# Fitting a nanobody to the ribosomal silencing factor RsfS

A tryptophan projects from a β-strand of the bacterial ribosomal silencing factor RsfS, in a stretch of surface rich in aromatic and aliphatic side chains and bordered by acidic ones. Here we follow a nanobody (VHH) through a series of substitutions against this protein.

Target: MYVIMTSRTLARKLAKVIVDHKGQDIVVLDFRKHSGFTDFFVICSGTSDRHVKAITDALDEELIKLKEKPIGREGYSLGHWSVLDYGNVVVHIFHALERKYYRLDQLWYDIPRISFKDITV

Starting nanobody: QVQLQESGGGLVMTGGSLRLSCAVSGRTFSIKTVAWFRQAPGKEREFVSGMILMLGLRYSADSVKDRFTISRDKTKNTVYLQMNSLKPEDTAVYYCAAAPGFLVDSVYDESKYDYWGQGTQVTVSS

Predicted structure:
């Protein structure tokens, strides 16, 4: 039996993968006091549809190594907005232009961010 | 597991308004997307409006986007469809549907929805 990592630890590990793959505008949102649906969003941007797909592929590989089973995936083929839903952590990988178009940063403006600066070492 | 119950349908005059409700019960924590579909007599069922609940992101068919607004009440696990400026062409049975996924690209696709209500009739008279 493996010890299951916390949702916070998972979110931070996935942020590390995004950093390593040159994802931009990385934000980790802490929903633990604001939602019963999930604990964390991990959000980033890619510079092209291929970059969005590459980040998604890297995250998928890491999640397989961690033995995390997805609840759902959406949006991969177009590379505009890729979603990896792992229940207590949800990853959103946006093409940078689509991110501005949806104005989702305004929606999450009051949700606490968590630090991952130590991951970028 | 998840049950959906629509209410709020009825008869209304052209130009009137109705608000449909979709009460979501059961294992509601698993539901990420809720949408309204409608089916007029002799026609295929069509997407009306949908919402990705946590994101608050709303989608509407072009034919209704200026008249219908989807919303939710987090405390009651209820999703609403506010229908304004109703036209006879809006006459249909309206269905609430729910999915466990974030349907960011496929909100309009009825095949992606696992749970469906029984429907509520809306009739718009001249």

Every structure, and every gain, loss or tie, is a computed estimate rather than a measurement. Nanobody numbering is sequential along the chain, not by an antibody scheme. Each variant is built on and compared with the baseline, the best design so far. At first that is the starting nanobody, which cannot be placed on RsfS with confidence.

## 1. L57D + S106V

Nanobody Leu57 in CDR2 becomes acidic, and Ser106 in CDR3 trades its hydroxyl for a branched hydrocarbon. Neither original residue has assignable contacts. The variant is predicted to bind less avidly than the baseline. Its placement is also uncertain, and the two effects cannot be separated.

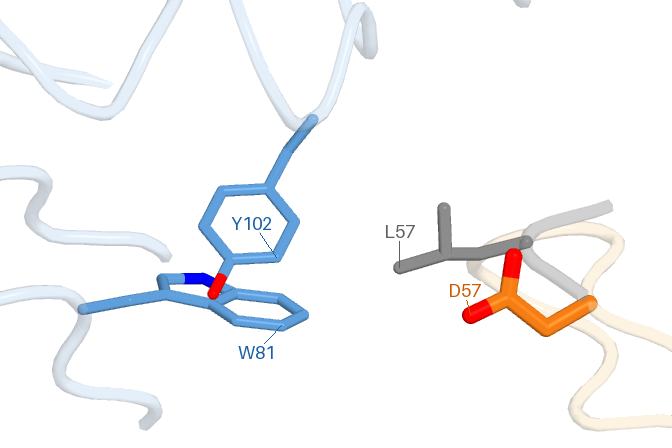
L57D near RsfS Trp81 and Tyr102, with the old side chain gray, the new one orange and target residues blue. In every panel, a dashed line is a polar contact in that particular model; the discussion ignores those that don't recur across predictions.

## 2. L103W

Nanobody Leu103 in CDR3, with no known partner, is enlarged to tryptophan. The predicted affinity trails that of the baseline. No dependable binding mode emerges to show why the indole is unhelpful.

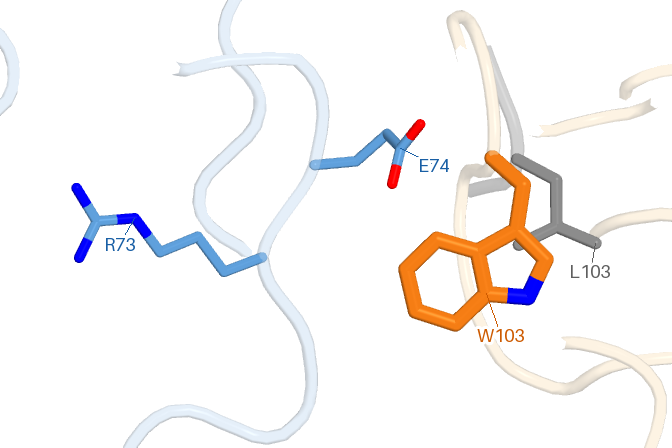
L103W with RsfS Arg73 and Glu74.

## 3. L103S

The same leucine now becomes a small, polar serine. Modelled binding comes out weaker than for the baseline, again without a reliable orientation. Leucine is preferred to both a larger and a smaller residue, for reasons we cannot see.

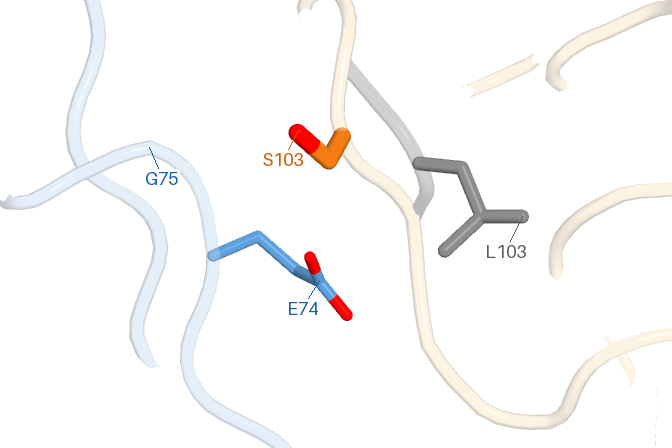
L103S with RsfS Glu74 and Gly75.

## 4. D105L + S106R

Two CDR3 neighbours without defined contacts change together: Asp105 loses its negative charge and Ser106 gains a positive one. Predicted affinity slips. The complex remains unresolved, and neither substitution can be blamed individually.

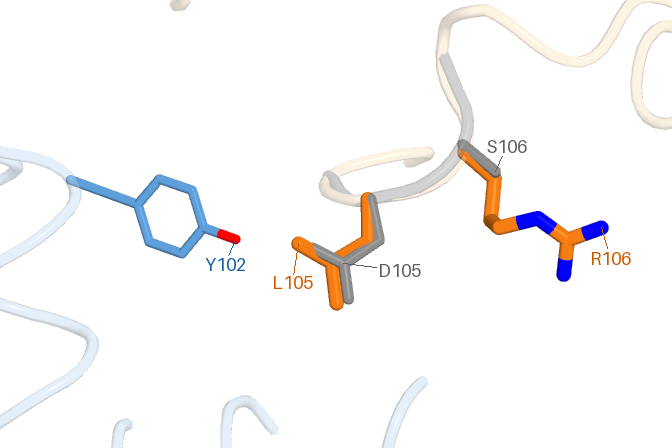
D105L + S106R near RsfS Tyr102, with the old binder laid onto the new pose.

## 5. F102S

Nanobody Phe102 in CDR3, whose surroundings are likewise undefined, is cut back to serine. This variant is expected to bind less avidly than the baseline. Losing the ring may remove useful nonpolar surface, though there is no trustworthy structure to confirm it. The starting sequence remains the baseline.

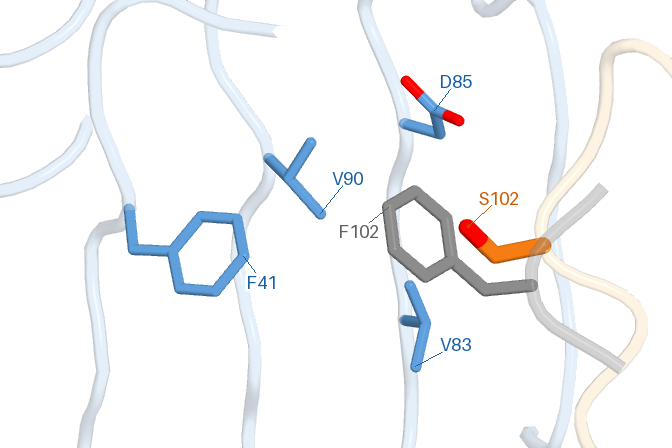
F102S with RsfS Phe41, Val83, Asp85 and Val90.

## 6. L53I

In CDR2, Leu53, also without assignable contacts, is exchanged for its isomer isoleucine. The computed affinity roughly equals that of the baseline. Ile53 rests against Phe37 in a target loop, but moving the branch point of a greasy side chain apparently offers little, and the substitution is not kept.

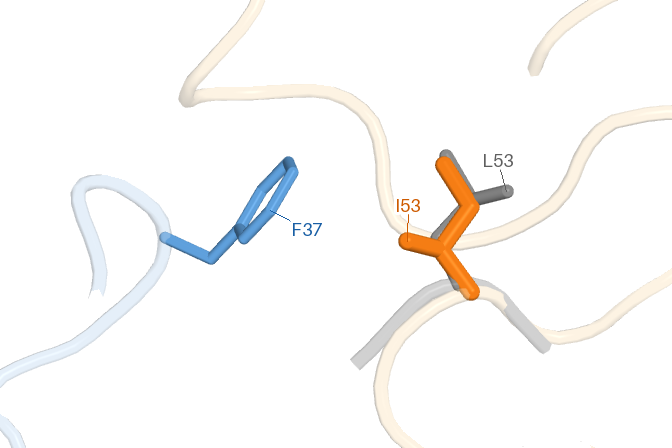
L53I beside RsfS Phe37.

## 7. L55F

Two residues along, Leu55 becomes phenylalanine; the leucine has no established partners. Predicted binding comes out far stronger than for the baseline.

The nanobody now has a defined position, with Phe55 nestled among target Phe41, Trp81 and His92 from the strands, helical Leu104, and Trp108 from a loop. A broad, rigid ring probably fills this largely aromatic pocket better than leucine can, anchoring the whole binder. L55F is carried forward.

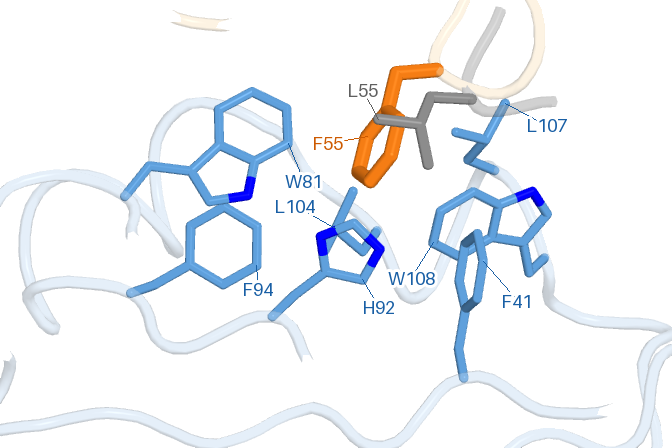
L55F among RsfS Phe41, Trp81, His92, Phe94, Leu104, Leu107 and Trp108.

## 8. F29S + G56N

Phe29 in CDR1, which only grazes target Gly36 and Phe37, becomes serine. Gly56 in CDR2, which has no persistent contact, becomes asparagine. Predicted affinity climbs.

Ser29 skims the same two residues, and Asn56 brushes target Leu107. Such light contacts hardly explain the gain. Shedding a poorly buried ring or restraining a flexible glycine could help, but neither is tested alone. Both substitutions join the baseline.

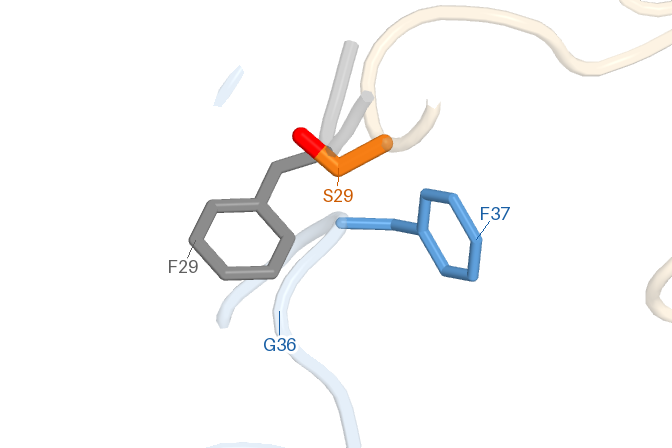
F29S beside RsfS Gly36 and Phe37.

## 9. F102Y

Nanobody Phe102, now seen lying against Phe41, Val83 and Val90 on the target's strands, gains a hydroxyl. The variant is predicted to bind about as well as the baseline. Tyrosine keeps those partners and also reaches target His92. The ring seems to do the work while the hydroxyl is merely tolerated, so phenylalanine stays.

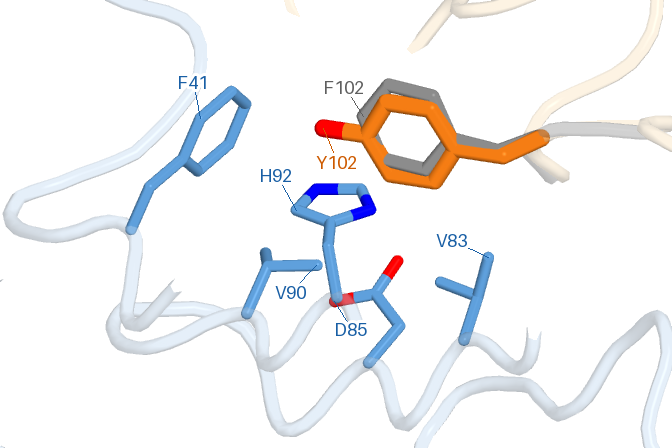
F102Y with RsfS Phe41, Val83, Asp85, Val90 and His92.

## 10. S30R + F55V

Ser30 in CDR1, which has no lasting contact with RsfS, becomes arginine, while Phe55 shrinks to valine in the pocket of target Phe41, Trp81, His92, Leu104 and Trp108. The predicted affinity falls far below the baseline's.

Arg30 finds no steady partner. Val55 retains target Trp81, Leu104 and Trp108 but no longer reaches Phe41 or His92. Elsewhere, nanobody Lys32 loses its salt bridge to target Asp85, and nanobody Val104 parts from target Val83. An underfilled pocket that unsettles the other loops is the likeliest reading, consistent with L55F, although the arginine may contribute.

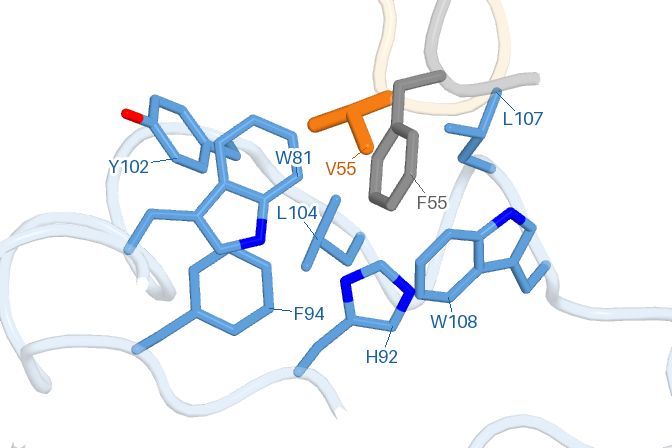
F55V among RsfS Trp81, His92, Phe94, Tyr102, Leu104, Leu107 and Trp108.

## 11. L57A

Nanobody Leu57, which leans on target Trp81 and Tyr102, is trimmed to alanine. Computed binding comes out stronger than for the baseline.

Ala57 touches both rings still, and nearby Phe55 gains contact with target Phe94. A methyl group may suffice here and leave room for the anchor to seat more fully. The earlier aspartate is no clean comparison, since it came with S106V and before L55F. L57A enters the baseline.

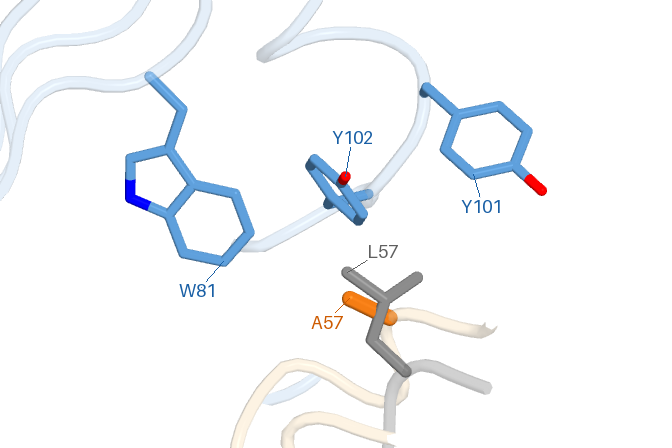
L57A with RsfS Trp81, Tyr101 and Tyr102.

## 12. F102L

Nanobody Phe102, which in the current baseline covers target Phe41, Val83, Val90 and His92, becomes leucine. Predicted affinity slips.

The leucine loses Phe41 and makes only glancing contact with target Glu74, Val83, Val90 and His92. Nanobody Asp105 gains a hydrogen bond to the backbone of target Gly75 but leaves Leu78. Hydrophobicity alone seems insufficient: this patch appears to need the reach and flat face of a ring.

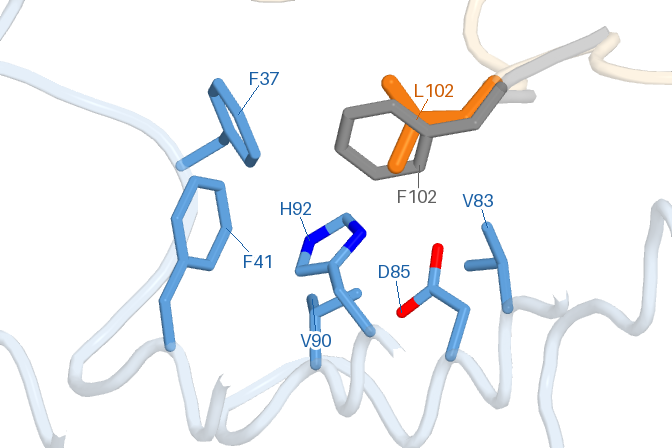
F102L with RsfS Phe37, Phe41, Val83, Asp85, Val90 and His92.

## 13. V104L

Nanobody Val104 in CDR3 grows by one carbon. The valine sits against target Glu74, Trp81 and Val83 and hydrogen-bonds to Glu74 through its backbone. The variant is expected to bind less avidly than the baseline.

Leucine preserves all of this and adds target Gly75. However, nanobody Asp105 trades its contact with target Leu78 for a hydrogen bond to the Gly75 backbone, and ends up close to the negative charge of Glu74. The longer side chain probably nudges the loop, with repulsion and lost packing outweighing the additions.

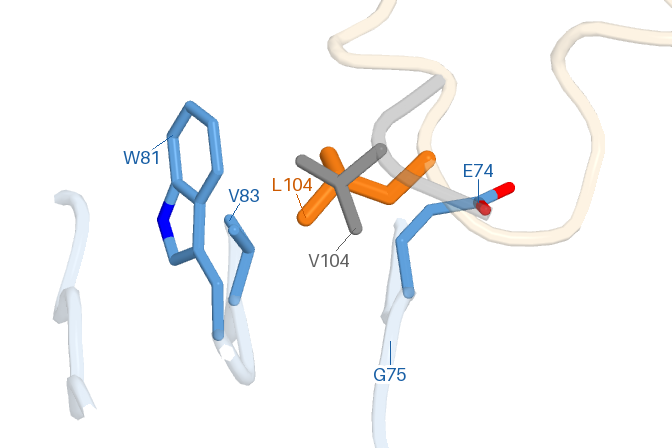
V104L with RsfS Glu74, Gly75, Trp81 and Val83.

## 14. F102K

Lysine replaces nanobody Phe102 over target Phe41, Val83, Val90 and His92. The modelled affinity trails the baseline's by a wide margin, and the nanobody can no longer be placed reliably. Burying a charge on this mostly nonpolar patch would be costly, and the ring is gone too. Of the replacements tried here, only aromatic tyrosine holds its own.

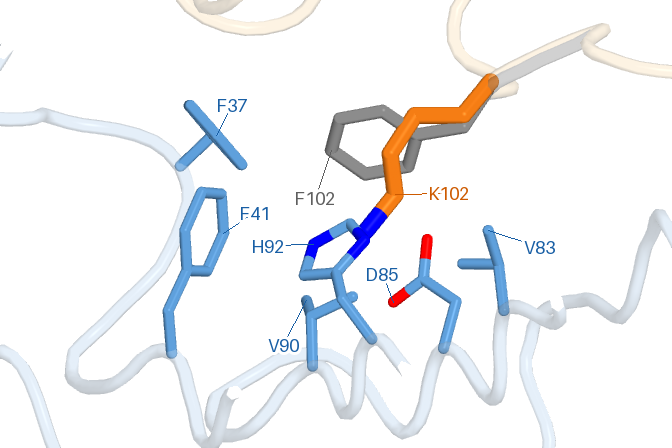
F102K with RsfS Phe37, Phe41, Val83, Asp85, Val90 and His92, the variant laid onto the earlier design's pose.

## 15. V104Y

Nanobody Val104, tucked against target Glu74, Trp81 and Val83, becomes tyrosine. Predicted binding comes out far weaker than for the baseline.

Tyr104 keeps Trp81, Glu74 and the backbone hydrogen bond, but abandons Val83, touching target His80 and hydrogen-bonding to Glu98 instead. Nanobody Tyr59 also gains a hydrogen bond to target Tyr102. The ring seems too large for the valine's niche and, as with leucine, nanobody Asp105 ends up near target Glu74. The extra hydrogen bonds evidently do not compensate.

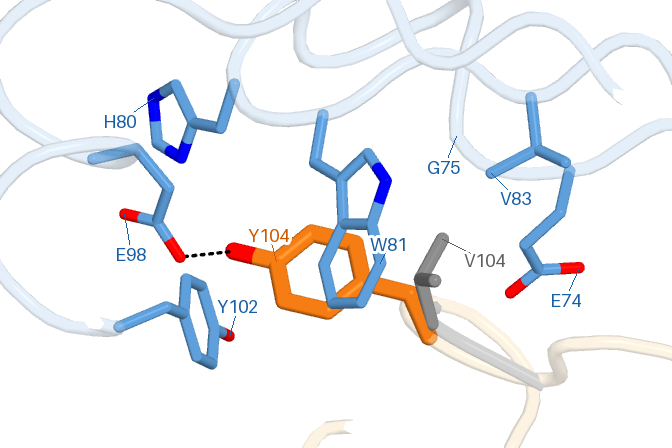
V104Y with RsfS Glu74, Gly75, His80, Trp81, Val83, Glu98 and Tyr102.

## The resulting design and what RsfS wants

The best design is variant 11, carrying F29S + L55F + G56N + L57A. It is predicted to bind far more strongly than the starting nanobody, though confidence in its interface is only moderate.

Final nanobody: QVQLQESGGGLVMTGGSLRLSCAVSGRTSSIKTVAWFRQAPGKEREFVSGMILMFNARYSADSVKDRFTISRDKTKNTVYLQMNSLKPEDTAVYYCAAAPGFLVDSVYDESKYDYWGQGTQVTVSS

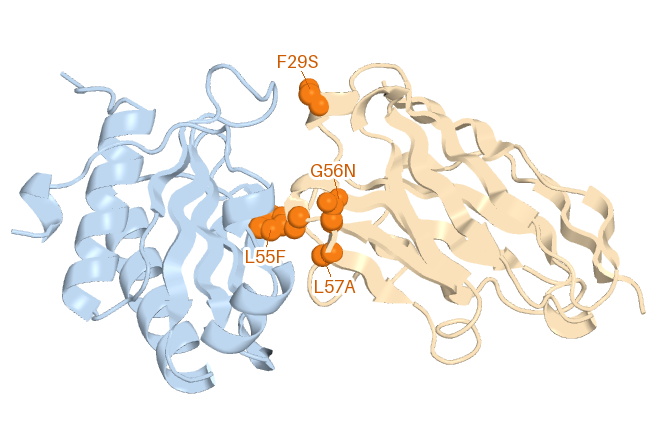
The whole final complex, with RsfS pale blue, the nanobody pale orange and side chains that differ from the start as orange spheres.

Above all, the predictions favor two aromatic anchors. Phenylalanine at nanobody position 55 fills the pocket of target Phe41, Trp81, His92, Phe94, Leu104 and Trp108. Phenylalanine or tyrosine at nanobody position 102 covers the adjoining strand surface around target Val83 and Val90.

Beside these anchors, they favor compact nonpolar residues: alanine at nanobody position 57 and valine at 104, both against target Trp81. Nanobody Ile52 also meets that tryptophan, and Met54 lies against target Phe31, Phe37, Phe41 and Trp108, though neither is varied. Ser29 and Asn56 are supported only as a pair.

Polar contacts complete the modelled interface. Nanobody Lys32 forms a salt bridge with target Asp85, while the backbone of nanobody residues 104 to 106 and the Ser106 side chain hydrogen-bond to target Glu74.

The predictions argue against smaller or nonaromatic residues at either anchor, a positive charge at nanobody position 102, and extra bulk at 104 that brings nanobody Asp105 close to target Glu74. On this surface, a close fit appears to count for more than an added hydrogen bond.